Nanobody variants against a nitroreductase domain-containing protein

Target sequence: MSIAEATSPRTADTSTPLMPTLAERWSPRAFDGDAVIDETKLTAALEAARWSPSANNSQPWRFIVARRGSAAFEAIAAQLVGFNQLWAGAASVLVAAVAETADAEGKEHPWATYDVGQAVAHLIVQAHYDGLHTHQMGGFDAAGLSAAFDLEKRFLPVSVTAIGTLGDAGTLPEALRERELAPRTRNTLDSLLLANG

Starting nanobody, numbered sequentially along the chain: QVQLQESGGGLVQAGSSLRLACAATGSISSIIEIGWYRQAPGKQRGMVAIILSDGTIFYADSVKGRFTISRDNAKNTVYLQMNSLKPEDTATYYCHALLPERVNGYPTSASYWGQGTQVTVSS

Structure prediction before any mutation:
């Protein structure tokens, strides 16, 4: 019996109760490499992203959704930084979130990357609610990803999110295993408040 | 614009040591990741040792205990000390940096790669 399975849930240690999904969500690297994505759950996660708020309802998010085994999955994975390539292949899906920084007519969307970040946060919460797990990565070659998918200059890759079924930390390379099992920590709430009027 | 230049490769006998250096030109005051990768003939490029933005260091299992990565910020240089070299360590070694960058005013990231330096370990 591993600590992760029985005695060390990843539930946040909070001063007041949170809704279970927000308290329980975390960013694992160990995914079940044989699990095929549940398409209904993937669609729900993408719907949660689609219904996120945006500046002027500009909806400046675009997604490249790539299932393990596809050319698109390999193209995204190749852009991830080093050691992430050792584990990300076990995810069921990789999603590249892309910001539309200007519309087709050239009107700029100055809040585009902020809005994309919110959309991905909603995607993550919905995925966890449905029993999936996710890991959002900023460590990737954005220019390489743009080239691999022939993105127009107005589209800017923001993040890559691994989605899948939680796997056993024992399947991770040693360098990553200790990080997977480490306790979750946060700075104190008071230290995050620049004012509290 | 960042440029990375590796040095220190060569042909050595098993059991020997080498020290690779990666000199950076341009600003690398902030990093997401910096370190070393290698590619042997017929294999994909793989991570050897990296330093993350928080200072955390990762090594590939195959080199842990034998290789040491370090960084000299004053010289804008990253080093890889390679001890107890084995024929399996034969590869082209590449310096890599993932840096924050701006594209059309938006925050993003980009990879920078050196040209590579050959390390050949004979038995």
């Amino acid at each position: 019996m591993s600590i992760a399975e029985a005695t060390s849930p990843r539930t946040a240690d909070t001063s007041t109760p949170l809704m279970p999904t927000l308290a329980e969500r975390w960013s694992p690297r160990a995914f079940d490499g044989d699990a095929v994505i549940d398409e209904t759950k993937l669609t729900a996660a993408l719907e949660a992203a689609r219904w996120s708020p945006s500046a002027n309802n500009s909806q400046p998010w675009r997604f490249i959704v790539a299932r393990r085994g596809s050319a698109a999955f390999e193209a995204i994975a190749a852009q991830l930084v080093g050691f992430n390539q050792l584990w990300a292949g076990a995810a069921s899906v990789l999603v590249a979130a892309v910001a539309e920084t200007a519309d087709a007519e050239g009107k700029e969307h100055p809040w585009a990357t902020y809005d994309v970040g919110q959309a991905v946060a909603h995607l993550i919460v919905q995925a966890h609610y449905d029993g999936l797990h996710t890991h959002q990565m900023g460590g990737f070659d954005a220019a390489g990803l743009s080239a691999a998918f022939d993105l127009e200059k107005r589209f800017l890759p923001v993040s890559v999110t691994a989605i899948g079924t939680l796997g056993d930390a024992g399947t991770l390379p040693e360098a990553l295993r200790e990080r997977e099992l480490a306790p979750r920590t946060r700075n104190t709430l008071d230290s995050l408040l620049l004012a509290n009027g | 614009q960042v440029q990375l230049q590796e040095s220190g490769g060569g042909l050595v006998q098993a059991g020997s040591s080498l020290r690779l250096a990666c000199a950076a030109t341009g600003s690398i005051s902030s990093i997401i990741e910096i370190g070393w990768y290698r590619q042997a003939p017929g294999k994909q490029r793989g991570m050897v040792a990296i330093i993350l933005s928080d200072g955390t260091i990762f090594y590939a299992d195959s080199v842990k205990g034998r290789f040491t990565i370090s960084r000299d910020n004053a010289k804008n240089t990253v080093y890889l000390q390679m001890n107890s070299l084995k024929p399996e360590d034969t590869a082209t070694y590449y310096c890599h940096a993932l840096l924050p960058e701006r594209v059309n005013g938006y925050p993003t990231s980009a990879s920078y790669w050196g040209q590579g330096t050959q390390v050949t370990v004979s038995s």

All complexes are computer models, and the binding outcomes drawn from them are predicted rather than measured.

1. F58→L changes a CDR2 residue that packs against the target's F83, A175 and L176. Predicted affinity is essentially unchanged, and the starting design remains the current lead. Leucine keeps F83 and A175 but loses L176, while binder K64 gains a salt bridge to target E174. A smaller nonpolar side chain seems adequate for this hydrophobic patch.

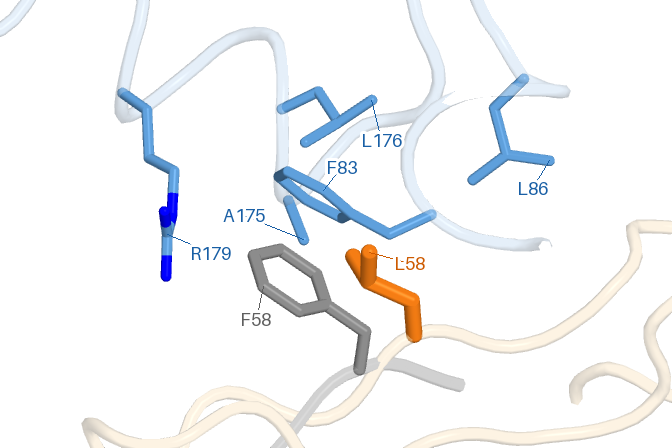
F58→L beside target F83, A175 and L176, with the old side chain gray, the new one orange and target residues blue. These views use one predicted model apiece and draw its polar contacts as dashes; the text goes by what most predictions agree on, which may be fewer bonds.

2. F58→Y is paired with S111→I in CDR3. The phenylalanine rests on target F83, A175 and L176, and the serine on target D141. Predicted affinity decreases, and neither mutation is kept. The binder has no reliable placement in the model, so new contacts cannot be read. A hydroxyl near the nonpolar patch or a branched hydrocarbon beside aspartate could each be responsible.

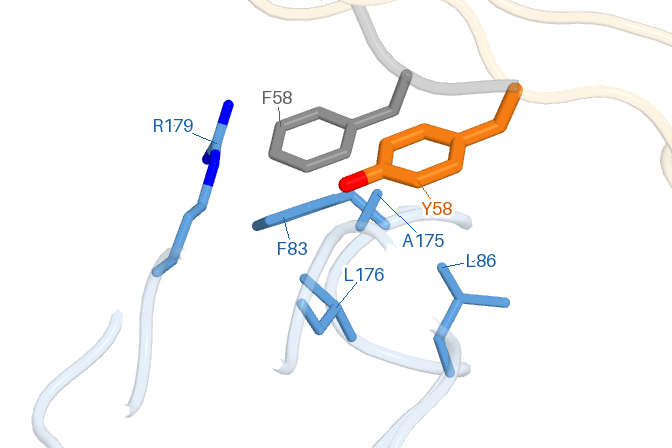
F58→Y with target F83, L86, A175 and L176.

3. Y106→H replaces a CDR3 tyrosine that hydrogen-bonds to the backbone of target T101 and H109 and packs on T101, T113 and L156. Predicted affinity increases, making this variant the current lead. Histidine gives up both hydrogen bonds but keeps the packing and adds target P110; binder H96 also meets target V81. The compact ring may fit this site well enough to outweigh the lost bonds.

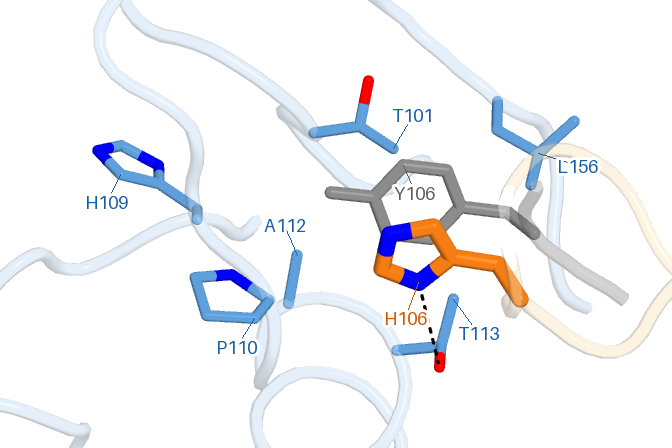
Y106→H among target T101, H109, P110, T113 and L156.

4. D54→E lengthens the CDR2 side chain that forms a salt bridge with target R179, and H106→A removes the ring lying against target T101, P110, T113 and L156. The pair decreases predicted affinity and is dropped. No dependable binding geometry emerges. Losing the ring's packing is a plausible cause, since glutamate preserves the charge, but the two effects are not separated.

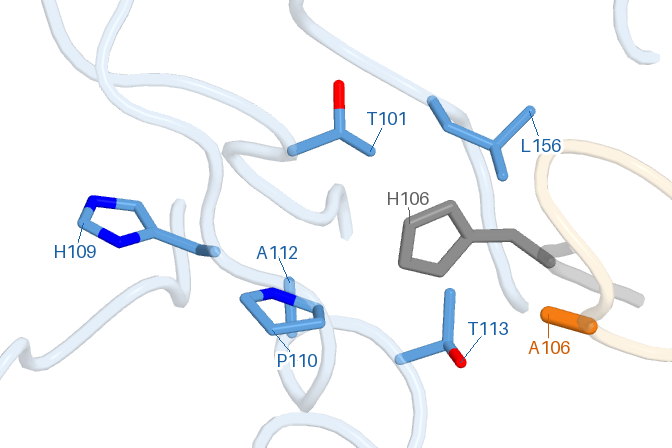
H106→A among target T101, P110, T113 and L156.

5. E33→N alters a CDR1 glutamate that, in the current lead, hydrogen-bonds to the backbone of target G82. Predicted affinity holds level, so the lead stands. Asparagine makes no persistent target contact, while the binder's framework engages target Q85 through Y37 packing and an M47 backbone hydrogen bond. The glutamate's bond appears dispensable, or offset by these gains.

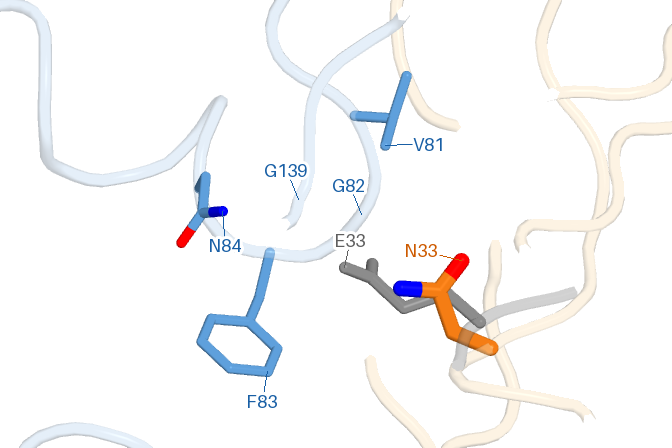
E33→N near target V81, G82 and F83.

6. S109→G removes a CDR3 hydroxyl from a residue that hydrogen-bonds to the backbone of target F140. There is little change in predicted affinity, and serine stays. Glycine only grazes target F140 and A142. Binder T56 loses its bond to target R179 and binder L98 leaves target V81 and G139, but framework residues Y37, R45 and M47 pick up target Q85. These shifts may roughly cancel.

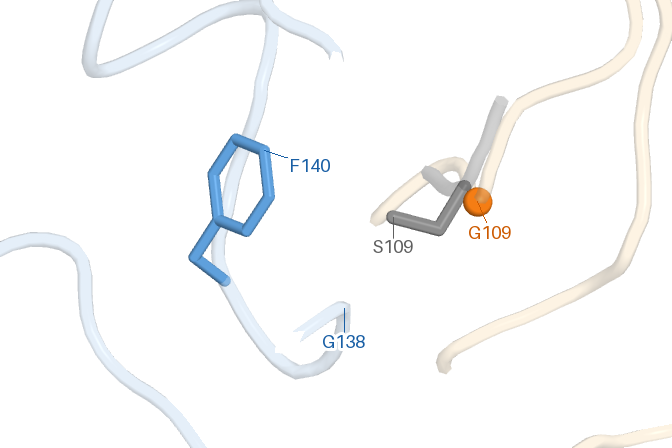
S109→G beside target G138 and F140.

7. F58→I replaces the ring that now contacts target F83, A175, L176 and R179. The variant is comparable to the current lead in predicted affinity and is set aside. Isoleucine touches only F83, and packing on target G82 passes from binder I50 to Y37. The ring's wider reach apparently adds little.

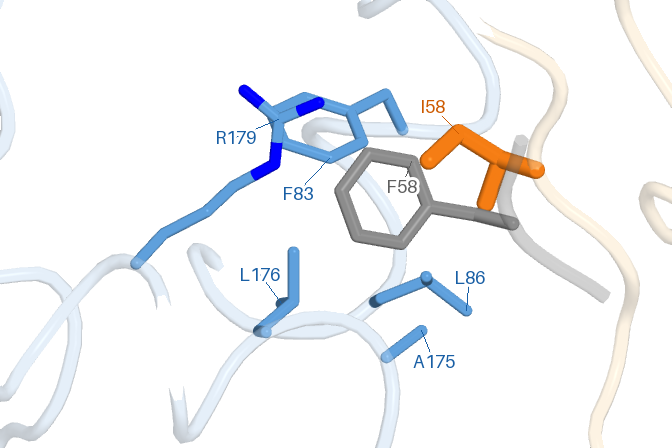
F58→I with target F83, A175, L176 and R179.

8. E33→L and F58→V are made together, at the residue bonded to the target G82 backbone and the ring spanning target F83, A175, L176 and R179. Predicted affinity neither increases nor decreases appreciably, and the lead is retained. Leucine just brushes G82, and valine makes only marginal contact with target L86 and A175. Binder M47 gains its backbone bond to target Q85, while binder L98 loses V81 and G139 on the target. Even contact with F83 thus seems optional for position 58.

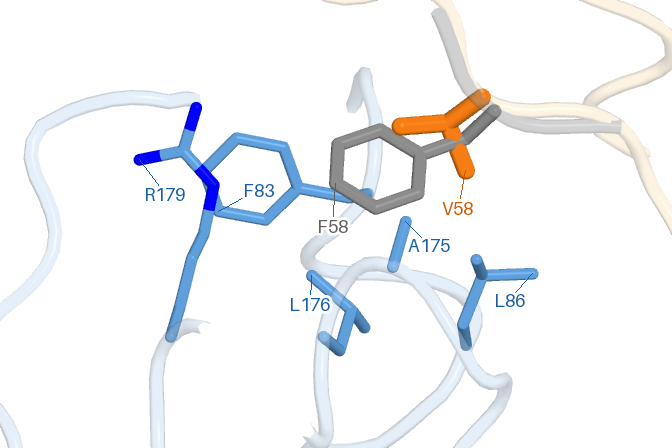
F58→V with target F83, L86 and A175.

9. L98→F and S109→M both lie in CDR3, where leucine packs on target V81 and G139 and serine bonds to the target F140 backbone. Together they increase predicted affinity, and both enter the current lead. Phenylalanine keeps leucine's partners and adds F140, whereas methionine only skims target G138 and A142. Binder Q44 reaches target E74 and A78, and M47 bonds to target Q85, although T56 loses target R179. Broader nonpolar coverage may help, but this variant cannot divide the credit.

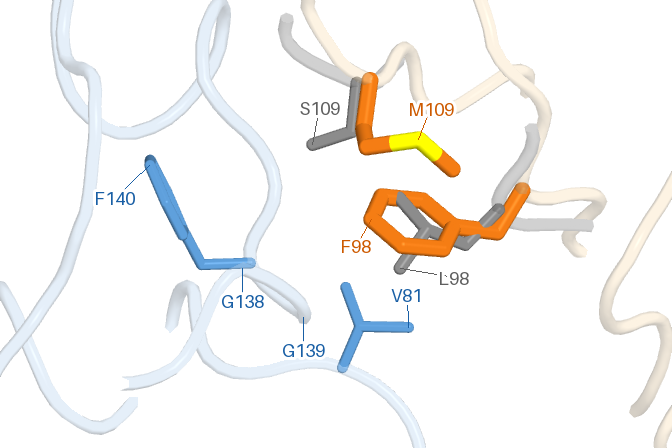
L98→F and S109→M around target V81, G138, G139 and F140.

10. F98→L reverses one of those mutations, removing the ring from target V81, G139 and F140 while leaving M109 in place. Predicted affinity stays about the same, and the lead keeps F98. Leucine makes only light contact with G139 and F140, and binder Y37 now packs on target V81 and Q85, amid other small rearrangements. The ring therefore seems unnecessary for the previous gain. That points toward M109, although its sparse contacts do not explain a benefit.

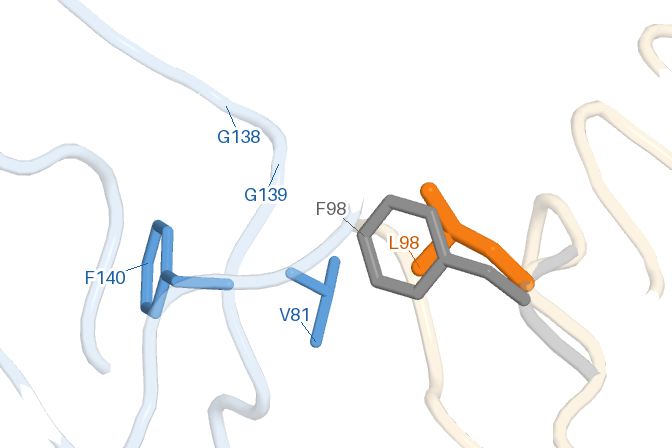
F98→L beside target V81, G139 and F140.

11. T108→Y enlarges a CDR3 residue that is only loosely in touch with target A142, L156 and P157. An increase in predicted affinity makes this the current lead. Tyrosine packs on A142 and L156 and hydrogen-bonds to the backbone of target A143. Elsewhere, binder R45 gains a backbone bond to target Q85, while Q44, M47 and F58 each shed some packing. The ring probably fills space that threonine left open, with its hydroxyl supplying a polar anchor.

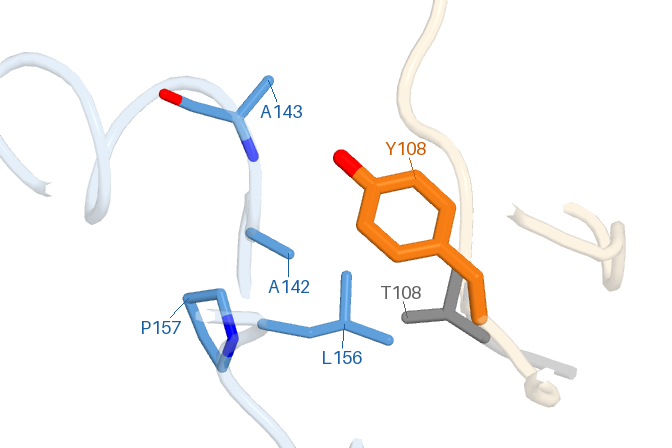
T108→Y with target A142, A143, L156 and P157.

12. I50→R changes a CDR2 residue packed against target G82, and Y108→F strips the hydroxyl from the tyrosine that covers target A142 and L156 and bonds to the A143 backbone. Predicted affinity decreases sharply, and both mutations are discarded. The model gives no trustworthy arrangement of the complex. A long, charged arginine may be hard to accommodate against the G82 loop, though the missing hydrogen bond could also contribute.

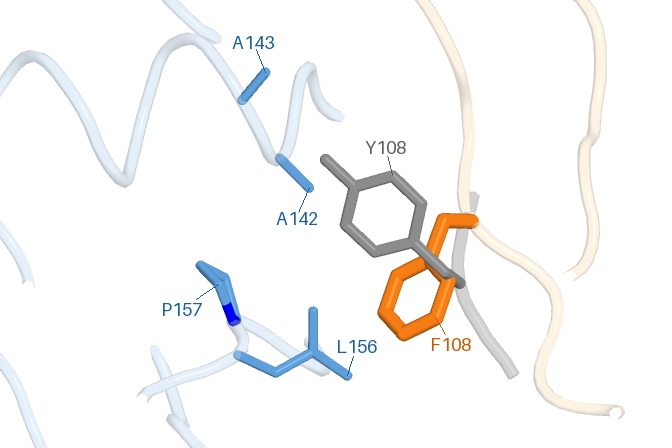
Y108→F with target A142, A143 and L156.

13. F58→N and F98→H put polar side chains in place of two rings, the first on target F83 and A175, the second on target V81, G139 and F140. Predicted affinity is similar, and the current lead carries on. Asparagine retains F83, while histidine retains V81 and hydrogen-bonds to the backbone of target G138. Binder Q44 bonds to target E74 and V103 packs on target L156, but binder E33 loses its G82 bond. Neither position seems to require a purely hydrophobic residue.

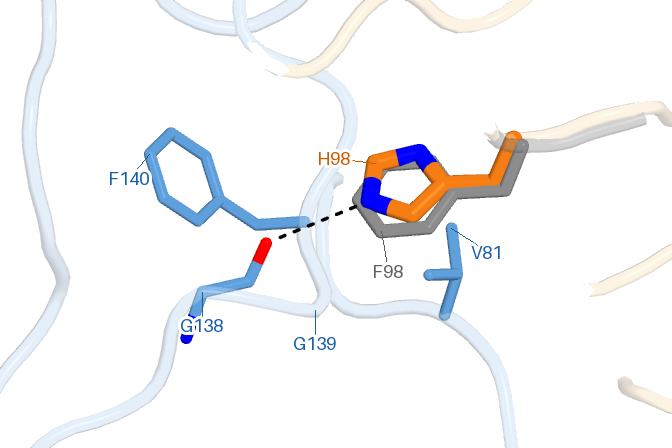
F98→H beside target V81, G138, G139 and F140.

14. F58→L is made in the current lead, where the ring contacts target F83 and A175. No clear difference in predicted affinity results, so phenylalanine remains. Leucine packs on F83 and exchanges A175 for target L86. Trading one nonpolar neighbor for another is consistent with a permissive site.

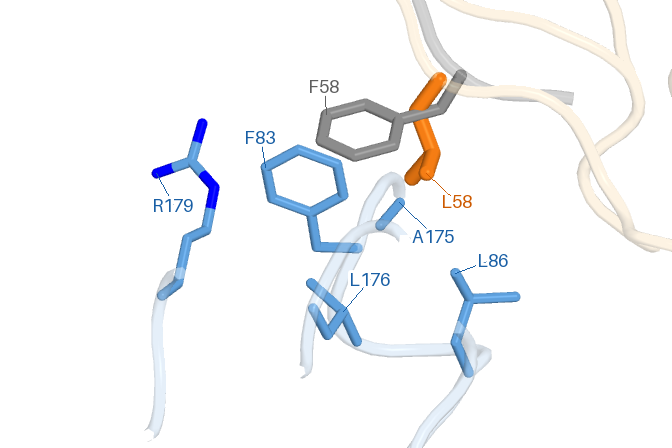
F58→L with target F83, L86 and A175.

15. I50→Y replaces the isoleucine against target G82, and P107→S replaces a CDR3 proline in slight contact with target T113 and L156. The decrease in predicted affinity is large, and the lead is unaltered. The binder's position is too uncertain to assign contacts. As with arginine, extra bulk at position 50 may crowd the G82 loop. Removing proline could also loosen the backbone between binder H106 and Y108.

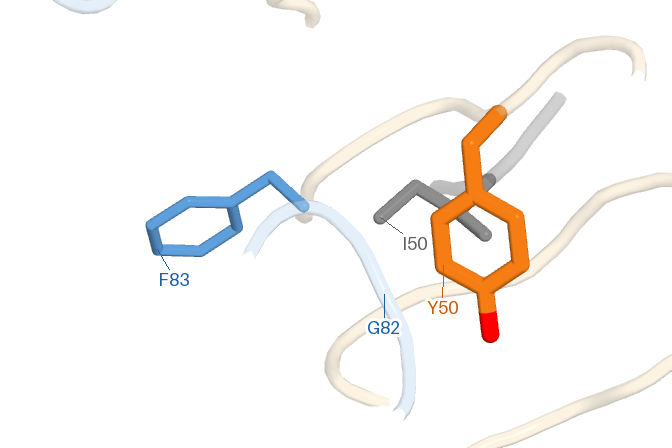
I50→Y beside target G82 and F83.

16. I28→T in CDR1 accompanies V103→R in CDR3; neither original residue has a lasting target contact in the current lead. Predicted affinity increases, and both mutations are kept. Threonine stays clear of the target, while arginine packs on target L156. Neighboring binder N104 now packs on and hydrogen-bonds to target T101, and bonds to the target K153 backbone. Arginine's long aliphatic stem may help seat the loop, but neither mutation is tested alone.

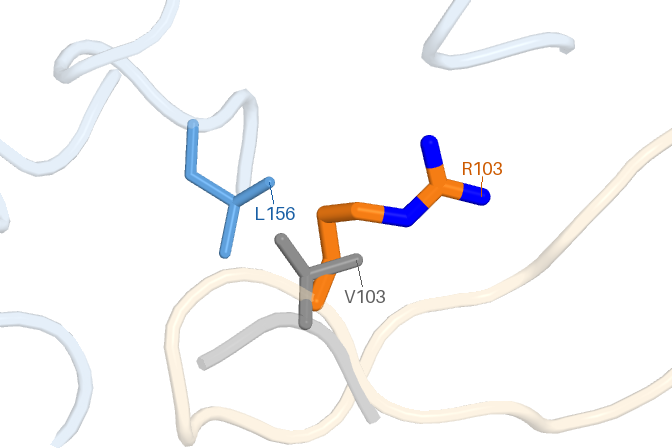
V103→R beside target L156.

The best design overall is variant 16, which carries I28→T, L98→F, V103→R, Y106→H, T108→Y and S109→M. Its predicted affinity is far higher than that of the starting nanobody, and its interface is modeled with confidence.

Final sequence: QVQLQESGGGLVQAGSSLRLACAATGSTSSIIEIGWYRQAPGKQRGMVAIILSDGTIFYADSVKGRFTISRDNAKNTVYLQMNSLKPEDTATYYCHAFLPERRNGHPYMASYWGQGTQVTVSS

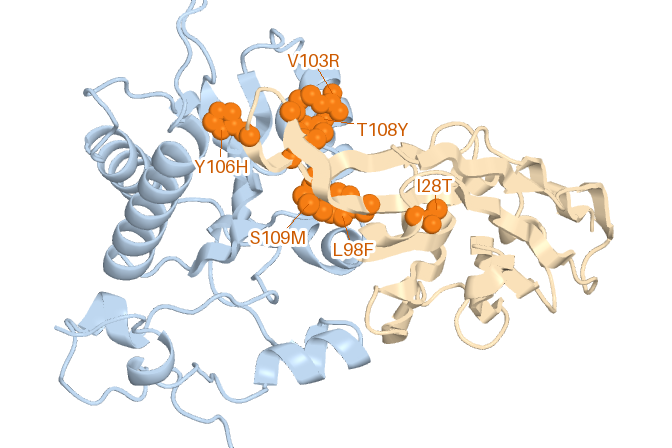
The final complex, with the target pale blue, the binder pale orange and side chains that differ from the start as orange spheres.

The predictions favor a binder whose CDR3 closely covers the target surface around T101, T113, A142 and L156. The clearest preferences are a compact histidine ring at binder position 106, which also hydrogen-bonds to target T113 in the final model, and a tyrosine at 108 that combines packing with a bond to the target A143 backbone. Binder R103 and N104 extend this patch, while S111 and W113 meet target D141. M109 is favored on less direct evidence.

The other main contact area is the target's V81 to L86 stretch. Binder Y37, I50, H96 and F98 supply packing there, and the backbones of R45 and M47 bond to target Q85. Binder positions 33, 58 and 98 accept both polar and nonpolar replacements with little predicted effect, although tyrosine at 58 remains suspect.

The predictions chiefly discourage bulky or charged replacements for binder I50. They also suggest caution about removing the ring at 106, the hydroxyl at 108 or the proline at 107, and about D54→E or S111→I. Each of these warnings comes from a double mutation, so the individual costs remain uncertain.